# Designing a minibinder for a KH type-2 domain

The target is a KH type-2 domain-containing protein from Candidatus Lokiarchaeota archaeon: MRRQLRVKKLLIIREEKTLLRLLYNFFPDPYVHDIRVHRNVYSGKIEIIVGFLSFVERGIAIGCRGEYIKAVNKLFEKNVSFGENKGFQVNIKCEVVKL

The starting binder has 94 residues: NIDEKELLDYKFPKKSSIVIELMLDDDGIYLFLLVKGTEVTVTIEEIKDKKDAFKVKVKMKNKNEELKEDIKKNLQEAFKKEGLNNVEIEVTYD

Predicted structure:
């Protein structure tokens, strides 16, 4: 028997012209230092790395037990396409920038 | 195909769409809204004494009857898709 559902997050996302601008809309509270992209050669997936200056900021970004970033990734998988490349998937990660 | 170095500059095609996504985990919901053509203010309240019951209020900054009905319809479908049938949806102008 599952527990009573609670409202965890409501996010109003503005339409943006570019992926970069859209990504910033998903992280309105913490300070995003940079956003980097690389391809994982073994999985073929694109990894989008959202960088923060501290573990506190990263913690805000991923949400309680990482639940927010998991929801963001599910949203992208379901609703965001990159032209005709429908199988093109991204994995969005939050990391602390290293010096 | 999109080069990873240029991915962040990828320009989405112009769309006049509403994206409403409801996601469940074990103990909660996330509601994401993208609405083109007006700014909206959204609130969700849990209805007291009724399991999995919610009241959703949307206030639109700009009058647009077609968009108003689309938002209401898309919200109804998003909750229905997840099996949440005790949802009251009110869309009004600010």
């Amino acid at each position: 028997m599952r527990r009573q559902l609670r409202v965890k997050k409501l996010l109003i996302i503005r339409e943006e012209k570019t992926l970069l601008r859209l990504l910033y809309n998903f992280f309105p509270d913490p300070y995003v230092h940079d956003i980097r992209v690389h391809r994982n050669v073994y999985s073929g997936k694109i990894e989008i790395i959202v960088g923060f200056l501290s573990f506190v900021e990263r913690g805000i970004a991923i949400g309680c037990r990482g639940e927010y970033i998991k929801a963001v990734n599910k949203l992208f998988e379901k609703n965001v396409s990159f032209g005709e490349n429908k199988g093109f998937q991204v994995n969005i990660k939050c990391e602390v920038v290293k010096l | 195909n999109i080069d990873e170095k240029e991915l962040l500059d990828y320009k989405f095609p112009k769309k006049s769409s509403i994206v409403i996504e409801l996601m469940l985990d074990d103990d909660g919901i996330y509601l994401f809204l993208l609405v083109k053509g007006t700014e909206v203010t959204v609130t969700i309240e849990e209805i007291k004494d009724k399991k999995d019951a919610f009241k959703v209020k949307v206030k639109m900054k700009n009058k647009n009857e077609e968009l108003k009905e689309d938002i209401k319809k898309n919200l109804q479908e998003a909750f229905k898709k997840e099996g949440l049938n005790n949802v009251e949806i009110e869309v009004t102008y600010d």

The site spans the target's N-terminal tail, its K9–I13 strand, a helical face bearing Y68, A71 and L75, and a patch around L19 and F82. All structures and outcomes are computed rather than measured, with each edit's effect inferred from how a prediction rates the interface. Every design edits the parent, the best binder so far.

## The central strand and its surroundings

Problem: Binder F32 sits among target L11, I13, F26, Y68, A71 and L75, while binder D52 contacts target L5. What do F32K and D52N do together?

Solution: The design scores below the parent, with no reliable bound structure. Burying lysine's charge in a hydrophobic pocket is the likely cost, though the edits are not separated.

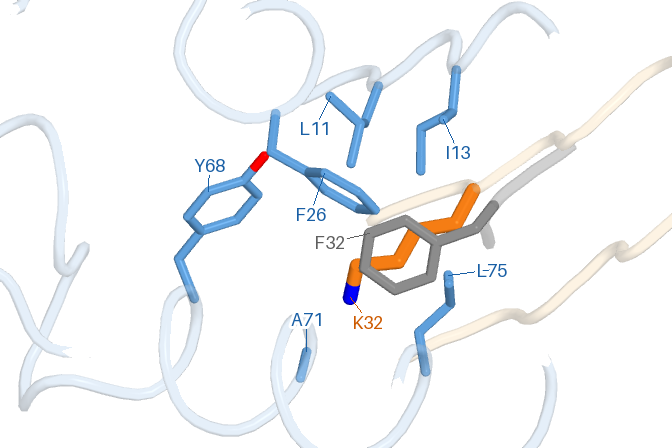
F32K amid target L11, F26, Y68 and L75, with the old side chain gray, the new one orange and target residues blue. The close-ups each come from a single predicted structure, whose polar contacts are dashed; the discussion ignores those that don't recur across predictions.

Problem: Binder loop residue P13 has no lasting contact, and V35 grazes target I13. How do P13R and V35I fare?

Solution: Computed binding goes up, and this becomes the parent. R13 hydrogen-bonds to the backbone of target E77–V80, while I35 pairs its backbone with target I13. Arginine offers hydrogen-bond donors that proline lacks, but either edit could contribute.

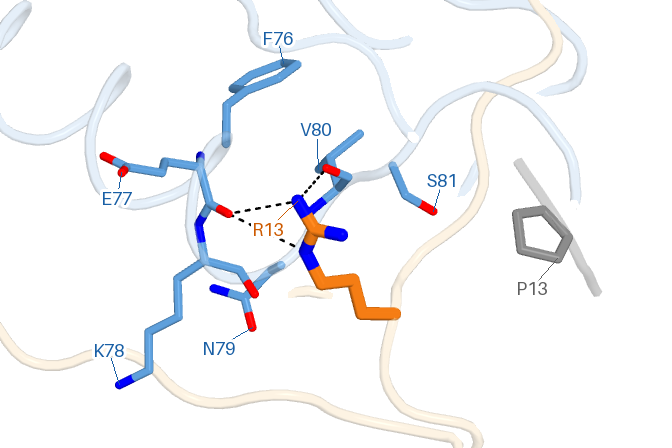
P13R beside target E77–S81, with the old binder overlaid on the new pose.

Problem: Binder I29 rests on target V7 and forms backbone bonds with R6, K8 and K9; binder T38 skims target R14. What follows from I29D and T38D?

Solution: The result is a poorer predicted binder. D38 changes little, but D29 loses the V7 packing and the K9 bond. Aspartate, a weak strand former, probably loosens the pairing.

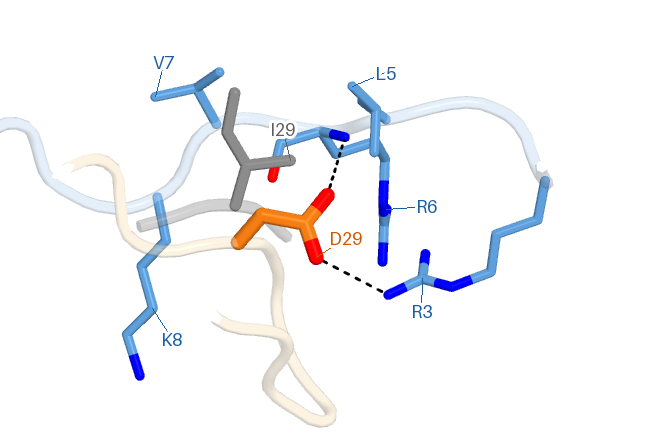
I29D near target L5–K8.

Problem: Binder D25 forms a salt bridge with target K8 but lies near the like-charged E67. Binder Y30 touches target K8, K9 and Y68. What about D25E with Y30F?

Solution: The pair scores above the parent and is carried forward. E25 shifts to target K70, and F30 adds contacts with E67 and A71. Less charge repulsion or a snugger fit without the hydroxyl may explain the gain.

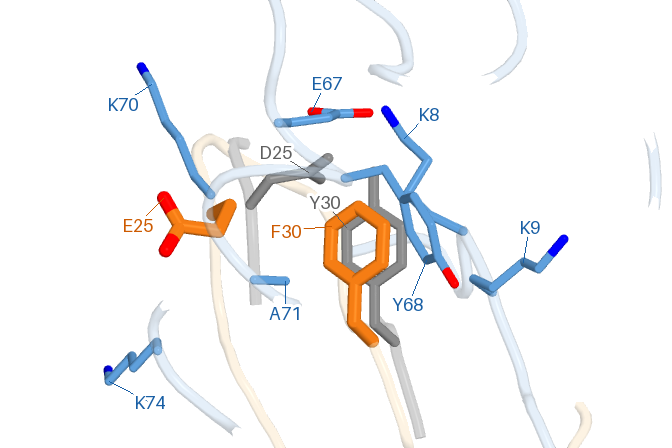
Y30F and D25E among target K8, E67, Y68, K70 and A71.

Problem: Binder L31 lies against target L10, its backbone bonded to K9 and L11. Binder K81 sits near target K78, another positive charge. How do L31Y and K81I compare with the parent?

Solution: Computed binding goes down sharply. Y31 keeps those bonds and reaches target V7, and I81 has no persistent contact. Binder F32 loses target I13, so the bulky ring may disturb the strand.

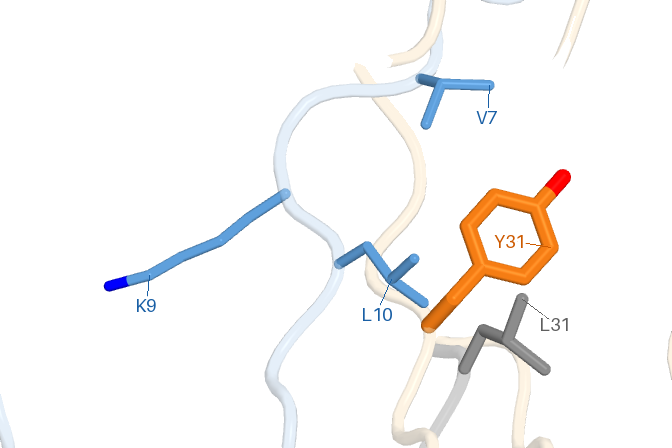
L31Y beside target V7, K9 and L10.

Problem: Binder I29 now rests on target L5, and binder V42 on target L10 and I12. What happens with I29D plus V42F?

Solution: The design scores far below the parent, and no dependable pose emerges. I29D already appeared in a weaker design, and phenylalanine may add crowding against the target strand.

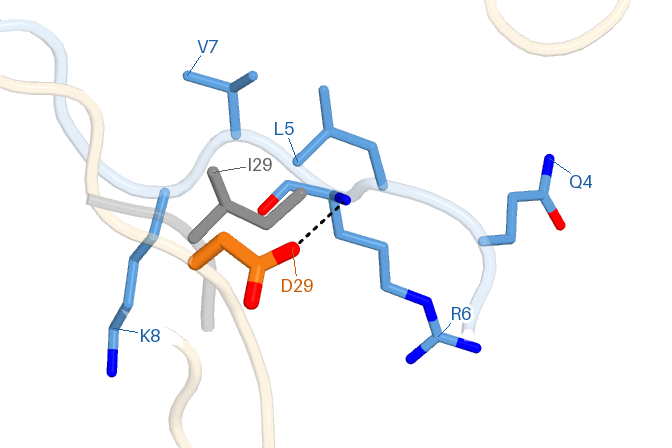
I29D alongside target Q4–K8.

Problem: Binder E21 forms a salt bridge with target K78, F30 lies against target Y68 and A71, and I44 covers target V7 and L10. What do E21R, F30M and I44D do?

Solution: They are predicted to be severely damaging, leaving the binder's placement uncertain. Reversing a paired charge, removing a ring and burying an acid are all plausible causes.

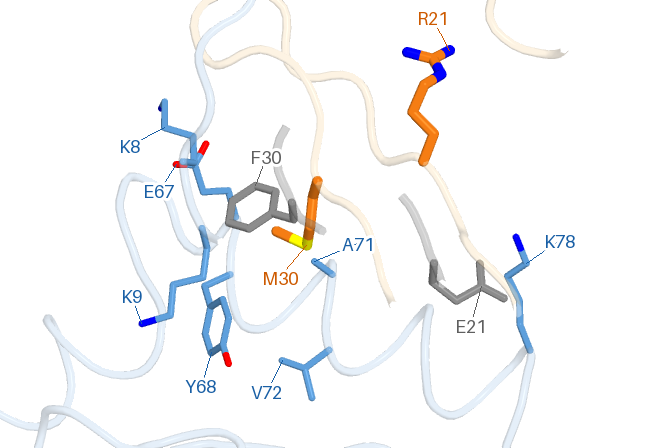
F30M and E21R near target Y68, A71 and K78, with the variant overlaid on the earlier pose.

Problem: Binder D27 makes salt bridges with target R3 and K8. Binder L33 touches target L10 and pairs with the backbone of L11 and I13. What is the effect of D27W and L33Y?

Solution: This is a much poorer predicted binder, without a trustworthy pose. Tryptophan cannot replace the salt bridges, and tyrosine may not fit beside the strand.

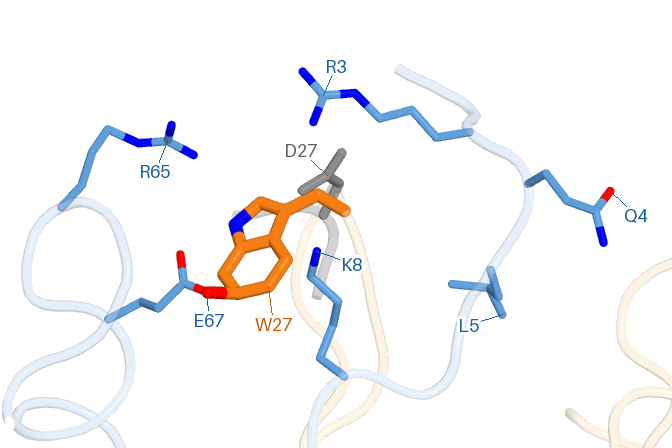
D27W near target R3, K8 and R65.

## The flanking helix, loops and outer strands

Problem: Binder F12 contacts target N79 and V80, and binder E25 contacts target K70. How do F12R and E25T fare?

Solution: Computed binding goes down steeply. R12 turns to a salt bridge with target E15, and T25 touches target E67. The new charge pair probably cannot make up for the lost aromatic packing, though E25T may share the blame.

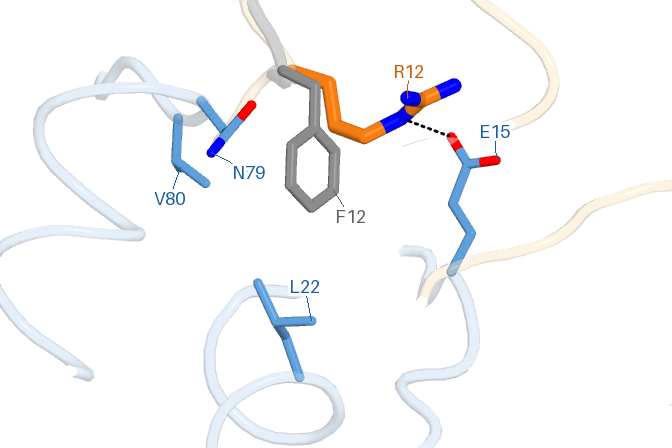
F12R among target E15, L22, N79 and V80.

Problem: Binder L8 brushes target T18 and L19. Binder E46 lies along target R6 and hydrogen-bonds to the V7 backbone. What comes of L8F and E46Y?

Solution: The design scores below the parent. F8 finds no stable partner, while Y46 keeps both contacts. Losing an acid beside an arginine may matter, as may the packing lost by binder M23, F30 and I44.

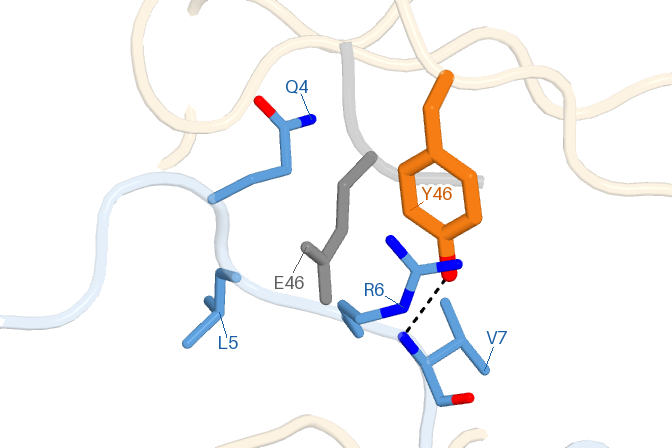
E46Y beside target R6 and V7.

Problem: Binder E6 and T41 make no regular target contact, while F54 leans on target V7. What do E6V, T41W and F54R do?

Solution: The trio is predicted to be strongly damaging. V6 and W41 stay clear of the target, and R54 touches target L5 instead of V7. A charge probably suits this hydrophobic spot poorly, though the other edits could affect the fold.

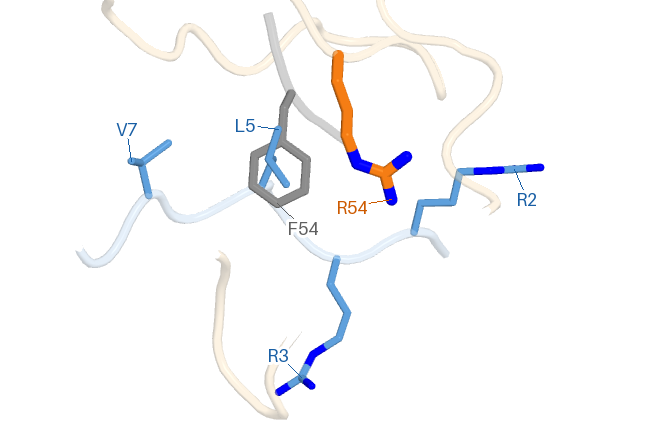
F54R near target L5 and V7.

Problem: Binder K14 has no consistent contact, and V19 only just reaches target N79. What about K14L and V19I?

Solution: This is a better predicted binder and the new parent. I19 settles against target N79, L14 grazes N79 and V80, and binder F12 gains target T18 and L19. The added nonpolar surface may help seat the loop.

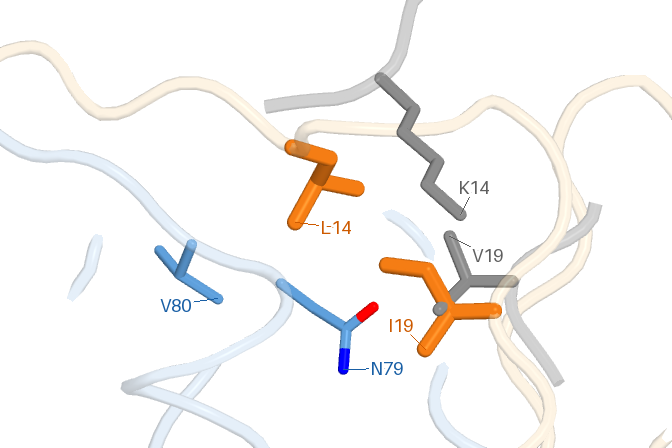
V19I and K14L beside target N79 and V80.

Problem: Binder K15 touches target K78 and shares a backbone bond with N79. Binder L31 rests on target L10, and K50 skims target Q4. How do K15P, L31M and K50W fare?

Solution: They score far below the parent. M31 keeps its contacts and W50 bonds to Q4, but P15 loses the N79 hydrogen bond, plausibly because proline has no backbone NH. As in the L31Y design, binder F32 also loses target I13.

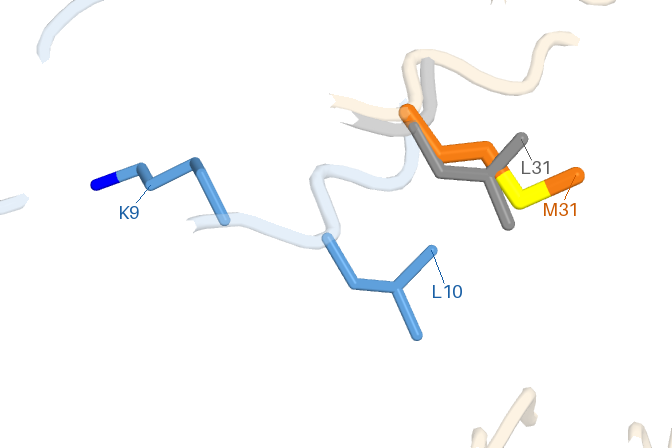
L31M next to target K9 and L10.

Problem: Binder L8 now contacts target L19, L20 and V37, and F54 covers target L5 and V7. What follows from L8I and F54P?

Solution: Computed binding goes down. I8 shifts toward target I46, I48 and F82, while P54 loses touch with the target. Proline probably disrupts its strand, since nearby binder E46 and D52 also lose contacts.

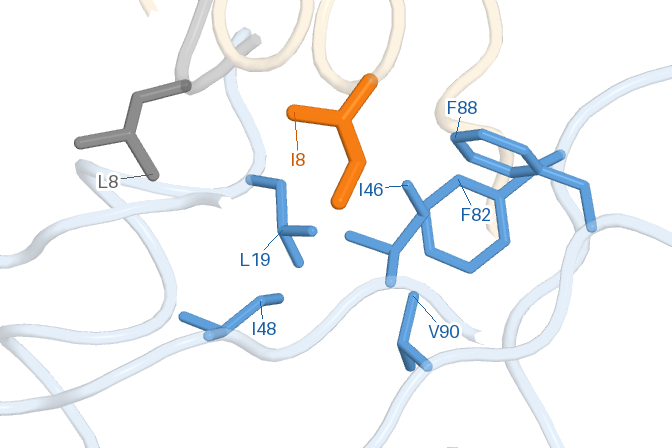
L8I among target L19, I46, I48 and F82, with the old binder overlaid on the new pose.

Problem: Binder F12 sits among target T18, L19, L22, V80 and F82. Binder V42 touches target L10 and I12, and D52 bonds to target R2, Q4 and L5. What do F12Y, V42A and D52N do?

Solution: The combination is predicted to be advantageous and becomes the parent. Y12 keeps the ring's contacts and adds a hydrogen bond to the target E16 backbone. N52 trades the R2 salt bridge for more hydrogen bonds along the tail, while A42 only grazes its neighbours. The new bonds may drive the gain, which also points to F32K as the trouble in the first design.

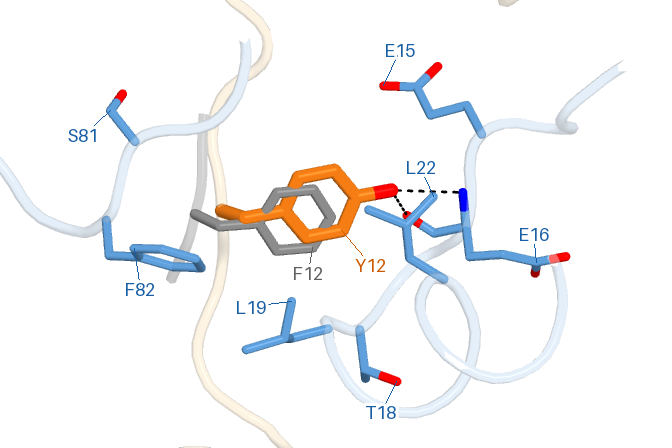
F12Y among target E16, T18, L19, L22 and F82.

Problem: Binder K15 packs against target N79 and bonds to its backbone, while E39 has no firm contact. What is the effect of K15L and E39D?

Solution: The design scores below the parent. L15 keeps both contacts, and D39 skims target R14. Binder R13 loses a bond to target G83, but the contacts offer no clear explanation.

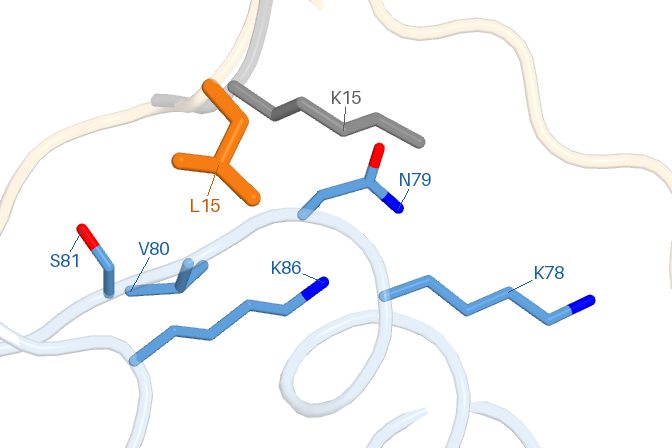
K15L near target K78–S81.

## What the target wants

The best design carries F12Y, P13R, K14L, V19I, D25E, Y30F, V35I, V42A and D52N. It scores far above the start, with a confidently predicted interface: NIDEKELLDYKYRLKSSIIIELMLEDDGIFLFLLIKGTEVTATIEEIKDKKNAFKVKVKMKNKNEELKEDIKKNLQEAFKKEGLNNVEIEVTYD

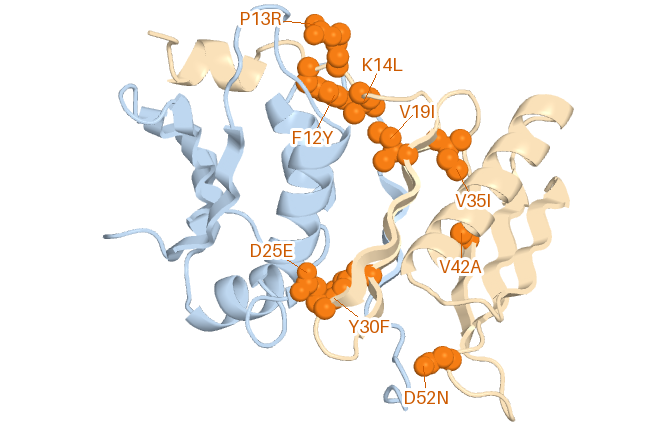
The final complex, with the target pale blue, the binder pale orange and side chains that differ from the start as orange spheres.

The predictions favor backbone pairing between binder residues 29–33 and target R6–I13, with aliphatic side chains at 29, 31 and 33 and phenylalanines at 30 and 32 facing the target helix. Hydrophobic binder I44 and F54 cover target V7, and L8 and an aromatic at 12 occupy the region around target L19. Around this core, they favor acids at binder 21, 25, 27 and 46 near target lysines and arginines, and hydrogen bonding from R13, K15 and N52.

They disfavor charges at hydrophobic contacts, bulky rings at binder 31, 33 or 42, and proline at 15 or 54. Because every design combines edits, these preferences for individual positions remain inferences.